User: The target is a PAS domain-containing protein from Rhodospirillales.

Target sequence: MFDVKQSASAFRDTIKSQPLARLYDYWVSKSRGGRLPSRAQIDPLDVPELLPIIFLVDVAWSRGEPDFRFRLVGSKITEIVGSDPTGRNFSSFYDDANLAPMTELYSRVARHGEPFVNNSSAPFSDKDFVKLARLLLPLSEDGEQVDMILGALVFENV

Starting nanobody, numbered sequentially along the chain: QVQLVESGGGLVQAGGSLRLSCAASGFTLSSAYTYWYRQAPGKEREWVAAISSGSGATRYADSVKGRFTISRDNAKNTVYLQMNSLKPEDTAVYYCNVLRVNLFGPMFQYWGQGTQVTVSA

Here is the predicted structure of the unmutated complex.
Amino acid sequence: MFDVKQSASAFRDTIKSQPLARLYDYWVSKSRGGRLPSRAQIDPLDVPELLPIIFLVDVAWSRGEPDFRFRLVGSKITEIVGSDPTGRNFSSFYDDANLAPMTELYSRVARHGEPFVNNSSAPFSDKDFVKLARLLLPLSEDGEQVDMILGALVFENV
Amino acid sequence: QVQLVESGGGLVQAGGSLRLSCAASGFTLSSAYTYWYRQAPGKEREWVAAISSGSGATRYADSVKGRFTISRDNAKNTVYLQMNSLKPEDTAVYYCNVLRVNLFGPMFQYWGQGTQVTVSA
């Protein structure tokens, strides 16, 4: 079981991007008793400067398997990607090359209830290579099953 | 069809005041978060002020606290940004952004076209 407060400094040190670190610190601040924050504790008014780079993904569980759907996608993300995936599930948004890797990544976060951070090439840009940093933060209403993932993307020129 | 129209921009001398309006049609602003952003030439768009759905709780960027006030008139379906004690560094295009809050479905965002504010020394 991931203890948000006890694990915070070790994971926090792996975050290189200042906007991502700010969102991580916000997510930690919403934990009570070391439990994952719920969606209801996340208020877009609390981090208005980050809204352009944040997103929310709904996690729906069926027979032990998660399904993912975009609920909120920040305006900087839609600008860079060139489309707005809000309301779409992963299978309707991602192409064949990216669907399985993204589904596996989000599934690990959902099953383990642990935050994730990495740098990778932008999966949605086929003409320009843009370095991106991705943070994924699990949310849970009941403290047991992940039902939403709060994330952010920072885009950097290489 | 949702539309947001900003108005009230213009040229003003430093120390002056302007009131920006963001009028909405096709959607009720009291059920959404409204944000003001601004973008100066050659700079990235930055957040300025926000007002929540329902209660009307407000937030301000440090650079404008005490000088700018955001408010909502539900009868006119309009959000205002009162800008006092304007400085040349407030010169920018100001954009209204509306975020629909939905606990059970997608949270779409809408943007206005922007209104120019120019503050001369």

Reply: Every structure and binding effect described here is computed, not measured.

User: The first step makes binder edits Tyr33Trp in CDR1 and Ala50Phe in CDR2. Tyr33 hydrogen-bonds to target Asp43 and rests against Pro44 and Leu45, while Ala50 grazes Leu45. Are the edits likely to reinforce the interaction?

Reply: No, they likely undermine it severely, and no reliable bound structure emerges. Two enlarged side chains may crowd target Leu45, though either edit could be responsible.

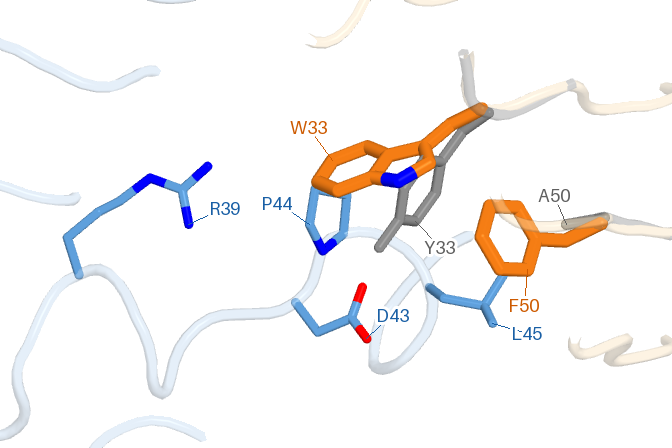
Tyr33Trp and Ala50Phe overlaid on the earlier pose near target Asp43, Pro44 and Leu45, with old side chains gray, new ones orange and target residues blue. In every panel, a dashed line is a polar contact in that particular model; the text goes by what most predictions agree on, which may be fewer bonds.

User: In CDR3, Gly105 brushes target Arg71 and Pro106 lies against target Gly87. With Gly105Leu and Pro106Thr, is binding tightened or loosened?

Reply: Greatly loosened, by the look of the prediction, which cannot place the binder with confidence. Glycine permits unusual backbone angles and proline restricts them, so replacing both may reshape the loop.

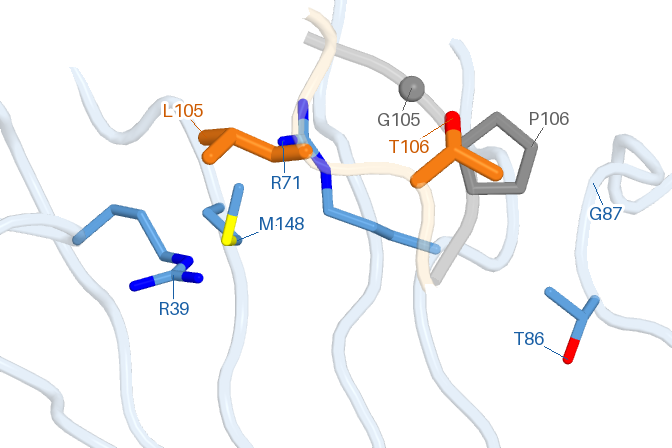
Gly105Leu and Pro106Thr overlaid on the earlier pose near target Arg71, Thr86 and Gly87.

User: Binder Tyr35, in CDR1, hydrogen-bonds to the backbone of target Pro44 and packs against Pro48 and Leu51. Ala57, in CDR2, skims target Leu45. Do Tyr35Phe and Ala57Ser leave binding intact?

Reply: Yes, and they improve predicted binding, so both enter the working design. Phe35 gives up the hydrogen bond but keeps the packing, and Ser57 still skims Leu45. Elsewhere, binder Leu103 gains a backbone hydrogen bond to target Arg39, and Pro106 reaches target Thr86. The ring alone seems sufficient for this nonpolar patch.

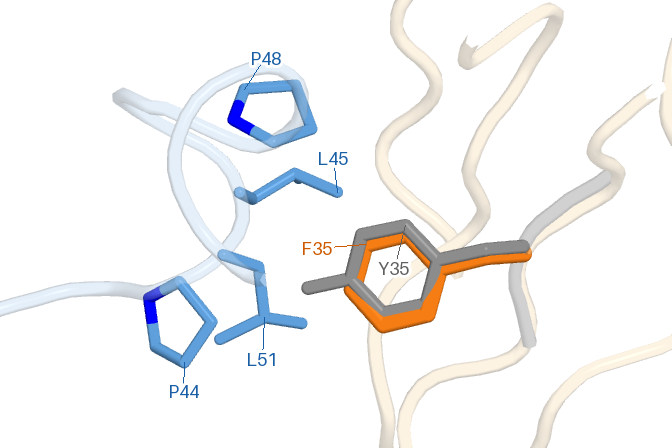
Tyr35Phe beside target Pro44, Leu45, Pro48 and Leu51.

User: Tyr33 still bonds to target Asp43, and the Gly105 backbone now hydrogen-bonds to target Arg71. Do Tyr33Phe and Gly105Asp impair binding?

Reply: Yes, predicted binding is badly impaired. Phe33 still meets target Pro44 and Leu45 but has no hydroxyl to offer Asp43. Asp105 only brushes Arg71, and Pro106 leaves target Thr86. Either lost hydrogen bond could matter.

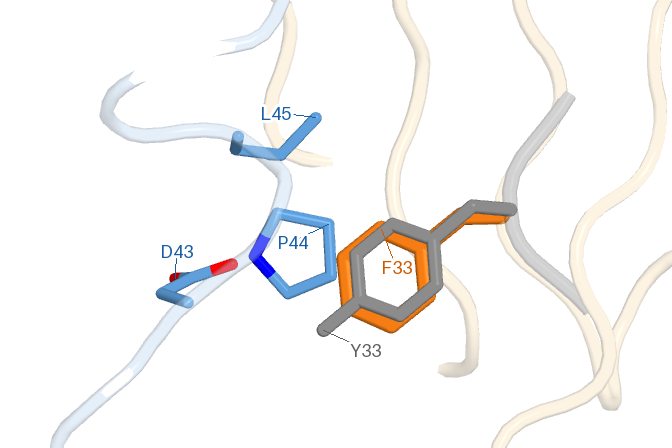
Tyr33Phe beside target Asp43, Pro44 and Leu45.

User: In CDR2, Ser57 grazes target Leu45 and Arg59 packs against it. Will the target be bound less tightly after Ser57Glu and Arg59Ser?

Reply: Yes, far less tightly, as modelled. Glu57 still grazes Leu45, and Ser59 makes only glancing contact with it and target Pro48. Besides the lost packing, removing a positive charge and adding a negative one probably suits the area around target Asp46 poorly.

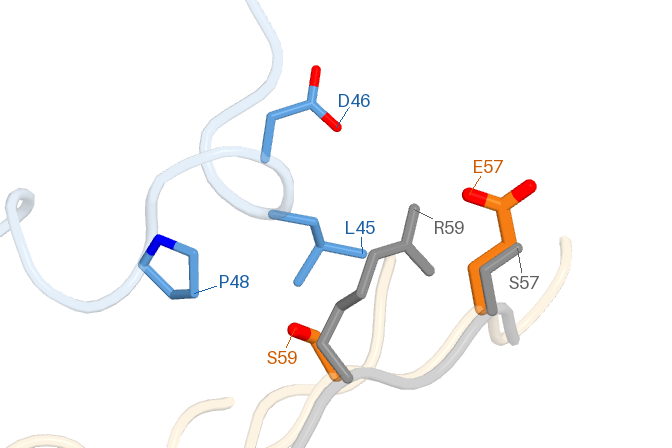
Ser57Glu and Arg59Ser near target Leu45, Asp46 and Pro48.

User: Binder Phe35 covers target Pro48 and Leu51, and Pro106 sits against target Thr86 and Gly87. Are Phe35Ile and Pro106Asp likely to reinforce the interaction?

Reply: No, they likely weaken it sharply, leaving no dependable model of the complex. Isoleucine may fill the ring's space poorly, or the loop may need its proline.

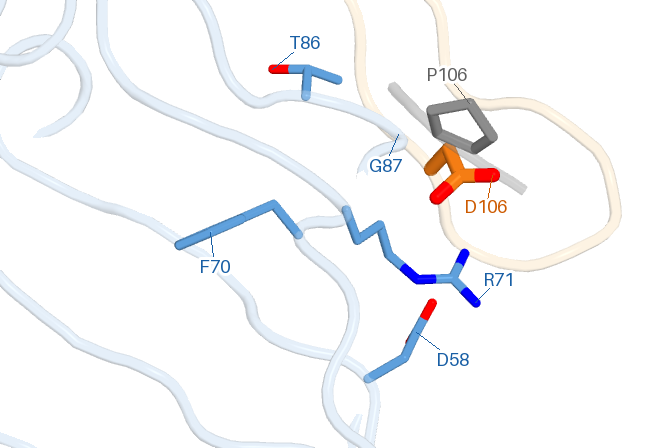
Pro106Asp overlaid on the earlier pose near target Arg71, Thr86 and Gly87.

User: Tyr33 contacts target Asp43, Pro44 and Leu45, and Ser57 lies at the edge of Leu45. With Tyr33Arg and Ser57Ala, is binding tightened or loosened?

Reply: Much loosened, it appears, with no convincing bound arrangement predicted. Arginine could in principle pair with Asp43, but its length or charge may not suit this spot.

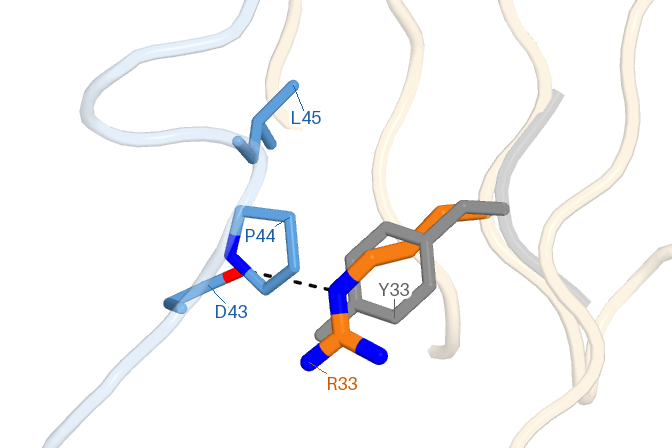
Tyr33Arg beside target Asp43, Pro44 and Leu45.

User: Does Ser57Ala alone, at that light contact with target Leu45, leave binding intact?

Reply: Yes, predicted binding is essentially untouched, and the working design keeps serine. Ala57 grazes Leu45 just as lightly. This suggests that Tyr33Arg causes the previous step's loss, and that Tyr35Phe drives the earlier gain.

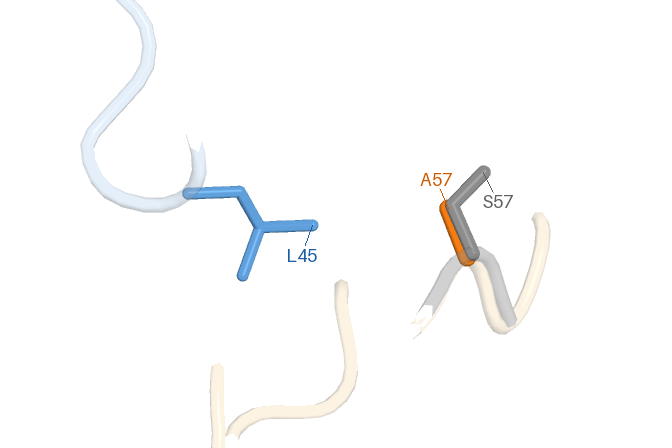
Ser57Ala beside target Leu45.

User: In CDR3, Gly105 has its backbone bond to target Arg71, and Phe108 packs against target Thr86. Do Gly105Thr and Phe108Arg impair binding?

Reply: No, computed binding stays about level, and neither edit is kept. Arg108 retains the packing and adds a hydrogen bond to the Thr86 backbone, while binder Met107 reaches target Leu56. Thr105 only brushes Arg71, however, and Leu103 loses its bond to target Arg39. Gains and losses may cancel.

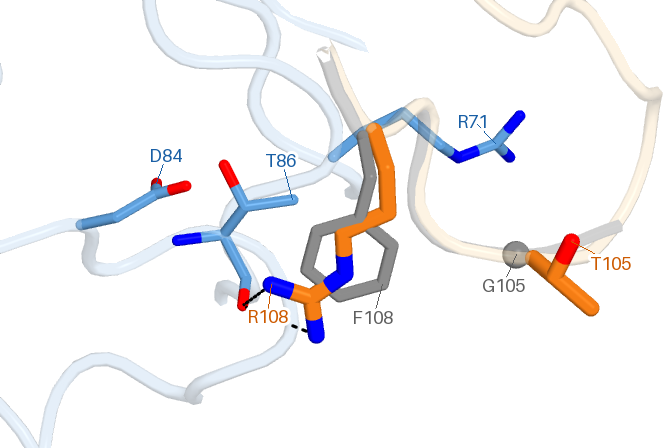
Gly105Thr and Phe108Arg near target Arg71, Asp84 and Thr86.

User: Gln109, also in CDR3, packs against target Leu72 and hydrogen-bonds to the Val73 backbone. Will the target be bound less tightly after Gln109Asn?

Reply: Yes, less tightly, by prediction. Asn109 keeps the hydrogen bond but loses Leu72. Glutamine's extra methylene probably lets it make both contacts at once.

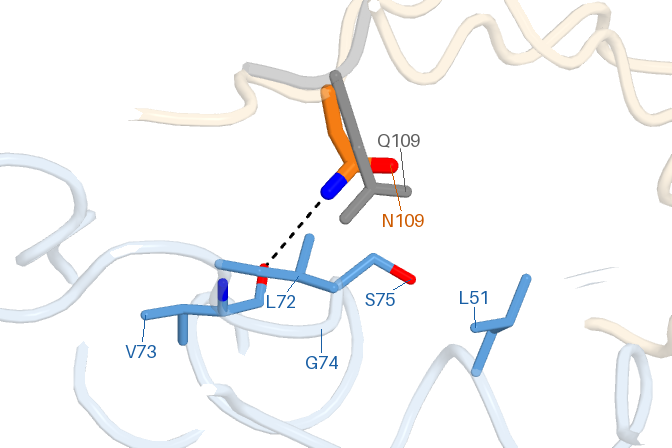
Gln109Asn beside target Leu72 and Val73.

User: Binder Ala50 just reaches target Leu45, and Pro106 rests on target Thr86 and Gly87. Are Ala50Met and Pro106Lys likely to reinforce the interaction?

Reply: No, they likely undermine it heavily, and the binder's placement becomes uncertain. Methionine may be too large, while lysine frees the backbone and brings positive charge near target Arg71. The two effects cannot be separated.

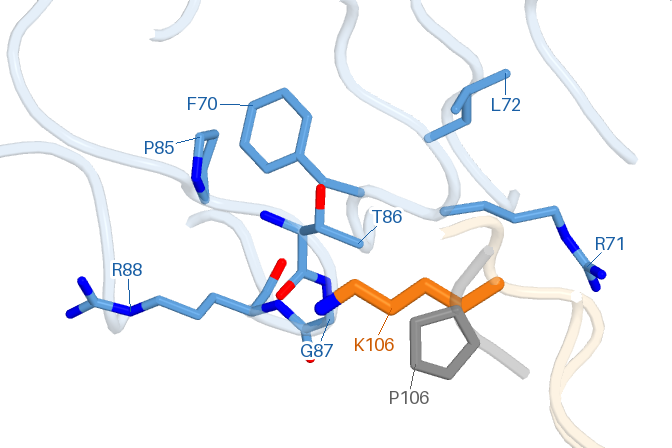
Ala50Met is paired here with Pro106Lys, which is shown overlaid on the earlier pose near target Arg71, Thr86 and Gly87.

User: Ile51, in CDR2, has no consistent contact with the target. With Ile51Val, is binding tightened or loosened?

Reply: Seemingly neither, in the prediction, so Ile51 stays. Valine also makes no lasting contact, and trimming one carbon away from the interface presumably matters little.

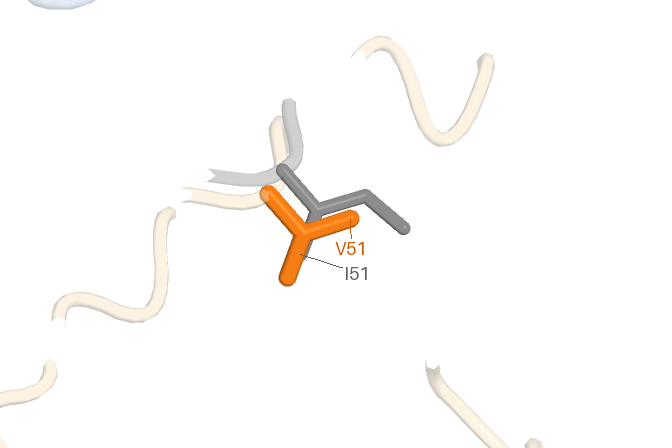
Ile51Val, with no target residue close enough to draw.

User: Phe35 packs against target Pro48 and Leu51, and Pro106 against target Thr86 and Gly87. Do Phe35Tyr and Pro106Gly leave binding intact?

Reply: No, they greatly impair predicted binding, and no trustworthy complex results. The starting binder accommodates Tyr35, so suspicion falls on Gly106, which may leave CDR3 too flexible.

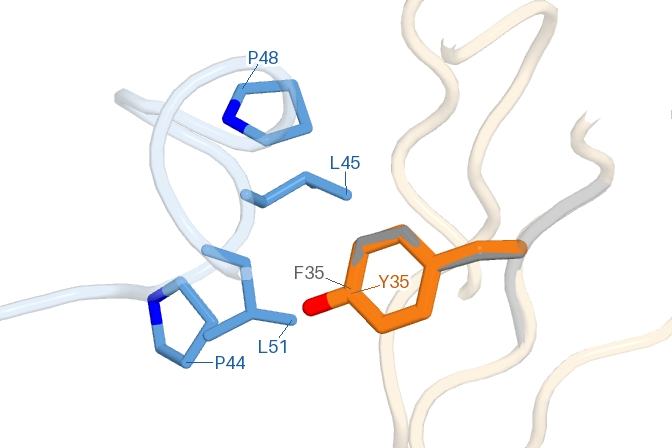
Phe35Tyr overlaid on the earlier pose near target Pro44, Leu45, Pro48 and Leu51.

User: Does Gly105Asp alone, where the glycine backbone bonds to target Arg71, impair binding?

Reply: Yes, modelled binding is impaired. Asp105 merely brushes Arg71, forming no salt bridge. Leu103 loses target Arg39 and Pro106 loses target Thr86, so aspartate may shift the loop. The drop is smaller than when Tyr33Phe accompanies it, implying that losing the Tyr33 hydroxyl also costs something.

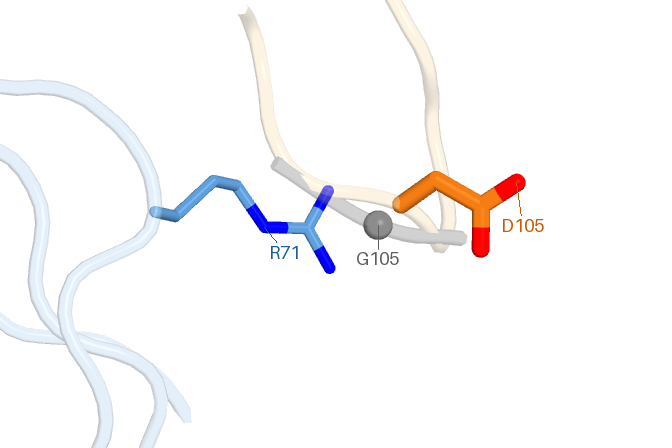
Gly105Asp beside target Arg71.

User: Phe104, in CDR3, makes only slight contact with target Arg71. Will the target be bound less tightly after Phe104Lys?

Reply: No, more tightly, as computed, and Lys104 joins the working design. Its contact with Arg71 remains slight. Binder Asn102 and Leu103 lose their backbone bonds to target Arg71 and Arg39, respectively, and Pro106 leaves target Thr86. The contacts do not explain this gain.

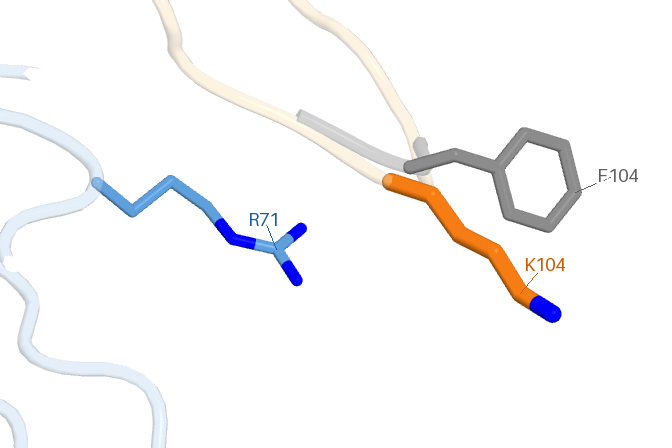
Phe104Lys beside target Arg71.

User: Ala50 skims target Leu45, and Pro106 now packs only against target Gly87. Are Ala50Asp and Pro106Ser likely to reinforce the interaction?

Reply: No, they likely undermine it severely, with no credible bound structure. Aspartate puts a charge beside nonpolar Leu45, and serine lacks proline's rigidity. Either could be the cause.

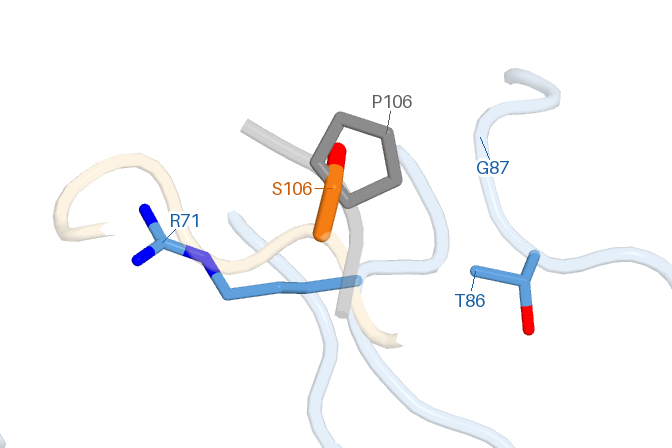
Pro106Ser overlaid on the earlier pose near target Arg71, Thr86 and Gly87.

User: Tyr33 bonds to target Asp43 and lies against Pro44 and Leu45, while Phe35 covers target Pro48 and Leu51. With Tyr33Gln and Phe35Tyr, is binding tightened or loosened?

Reply: Tightened, by the look of the prediction, and both edits are carried forward. Gln33 keeps the Asp43 hydrogen bond but drops the packing, and Tyr35 extends its contacts to Leu45. Binder Arg59 gains a salt bridge with target Asp46, while Ser52 leaves Leu45. A slimmer hydrogen-bond donor at 33 may make room for Tyr35, though neither edit is tested alone.

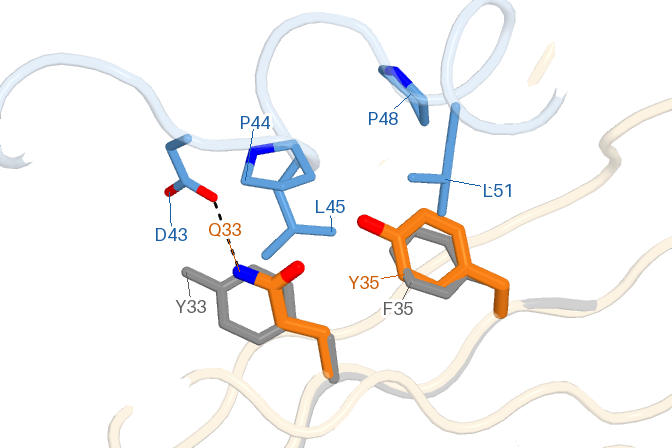
Tyr33Gln and Phe35Tyr beside target Asp43, Pro44, Leu45, Pro48 and Leu51.

User: Which design is best overall?

Reply: The current working design, which differs from the start by Tyr33Gln, Ala57Ser and Phe104Lys. It is predicted to bind far better than the starting nanobody, with a confidently modelled interface.

Its sequence: QVQLVESGGGLVQAGGSLRLSCAASGFTLSSAQTYWYRQAPGKEREWVAAISSGSGSTRYADSVKGRFTISRDNAKNTVYLQMNSLKPEDTAVYYCNVLRVNLKGPMFQYWGQGTQVTVSA

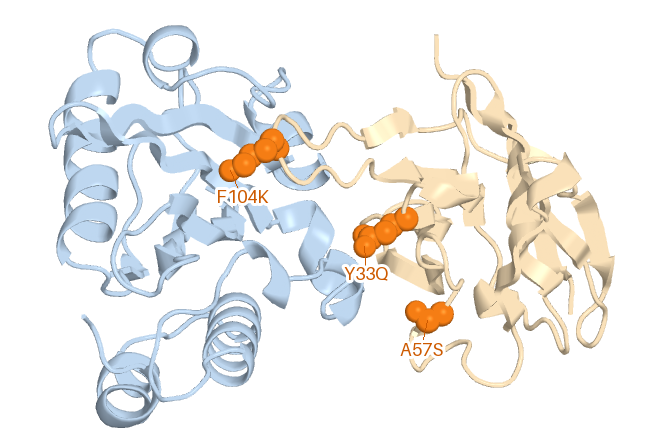
The final complex, with the target pale blue, the binder pale orange and side chains that differ from the start as orange spheres.

User: What does this target want from a binder?

Reply: Along the target's stretch from Asp43 to Pro52, the predictions favor a neutral hydrogen-bond donor at binder position 33, an aromatic ring at 35 over Pro48 and Leu51, and Arg59 to pack against Leu45 and pair with Asp46. Binder Tyr37, Trp47 and Leu99 add packing, though no edit tests them.

Along the target's Arg71 strand, they favor backbone hydrogen bonds from binder Asn102, Leu103 and Met107, plus Gln109, long enough to reach Leu72 as well as Val73. Lysine is preferred to phenylalanine at 104. Nearby, binder Phe108 packs against target Thr86, and framework Glu44 pairs with target Lys76.

The predictions argue against arginine or phenylalanine at binder position 33, aspartate at 105 and asparagine at 109. Ala50 and Pro106 also look best left alone: every variant replacing either fares far worse, although each carries a second edit.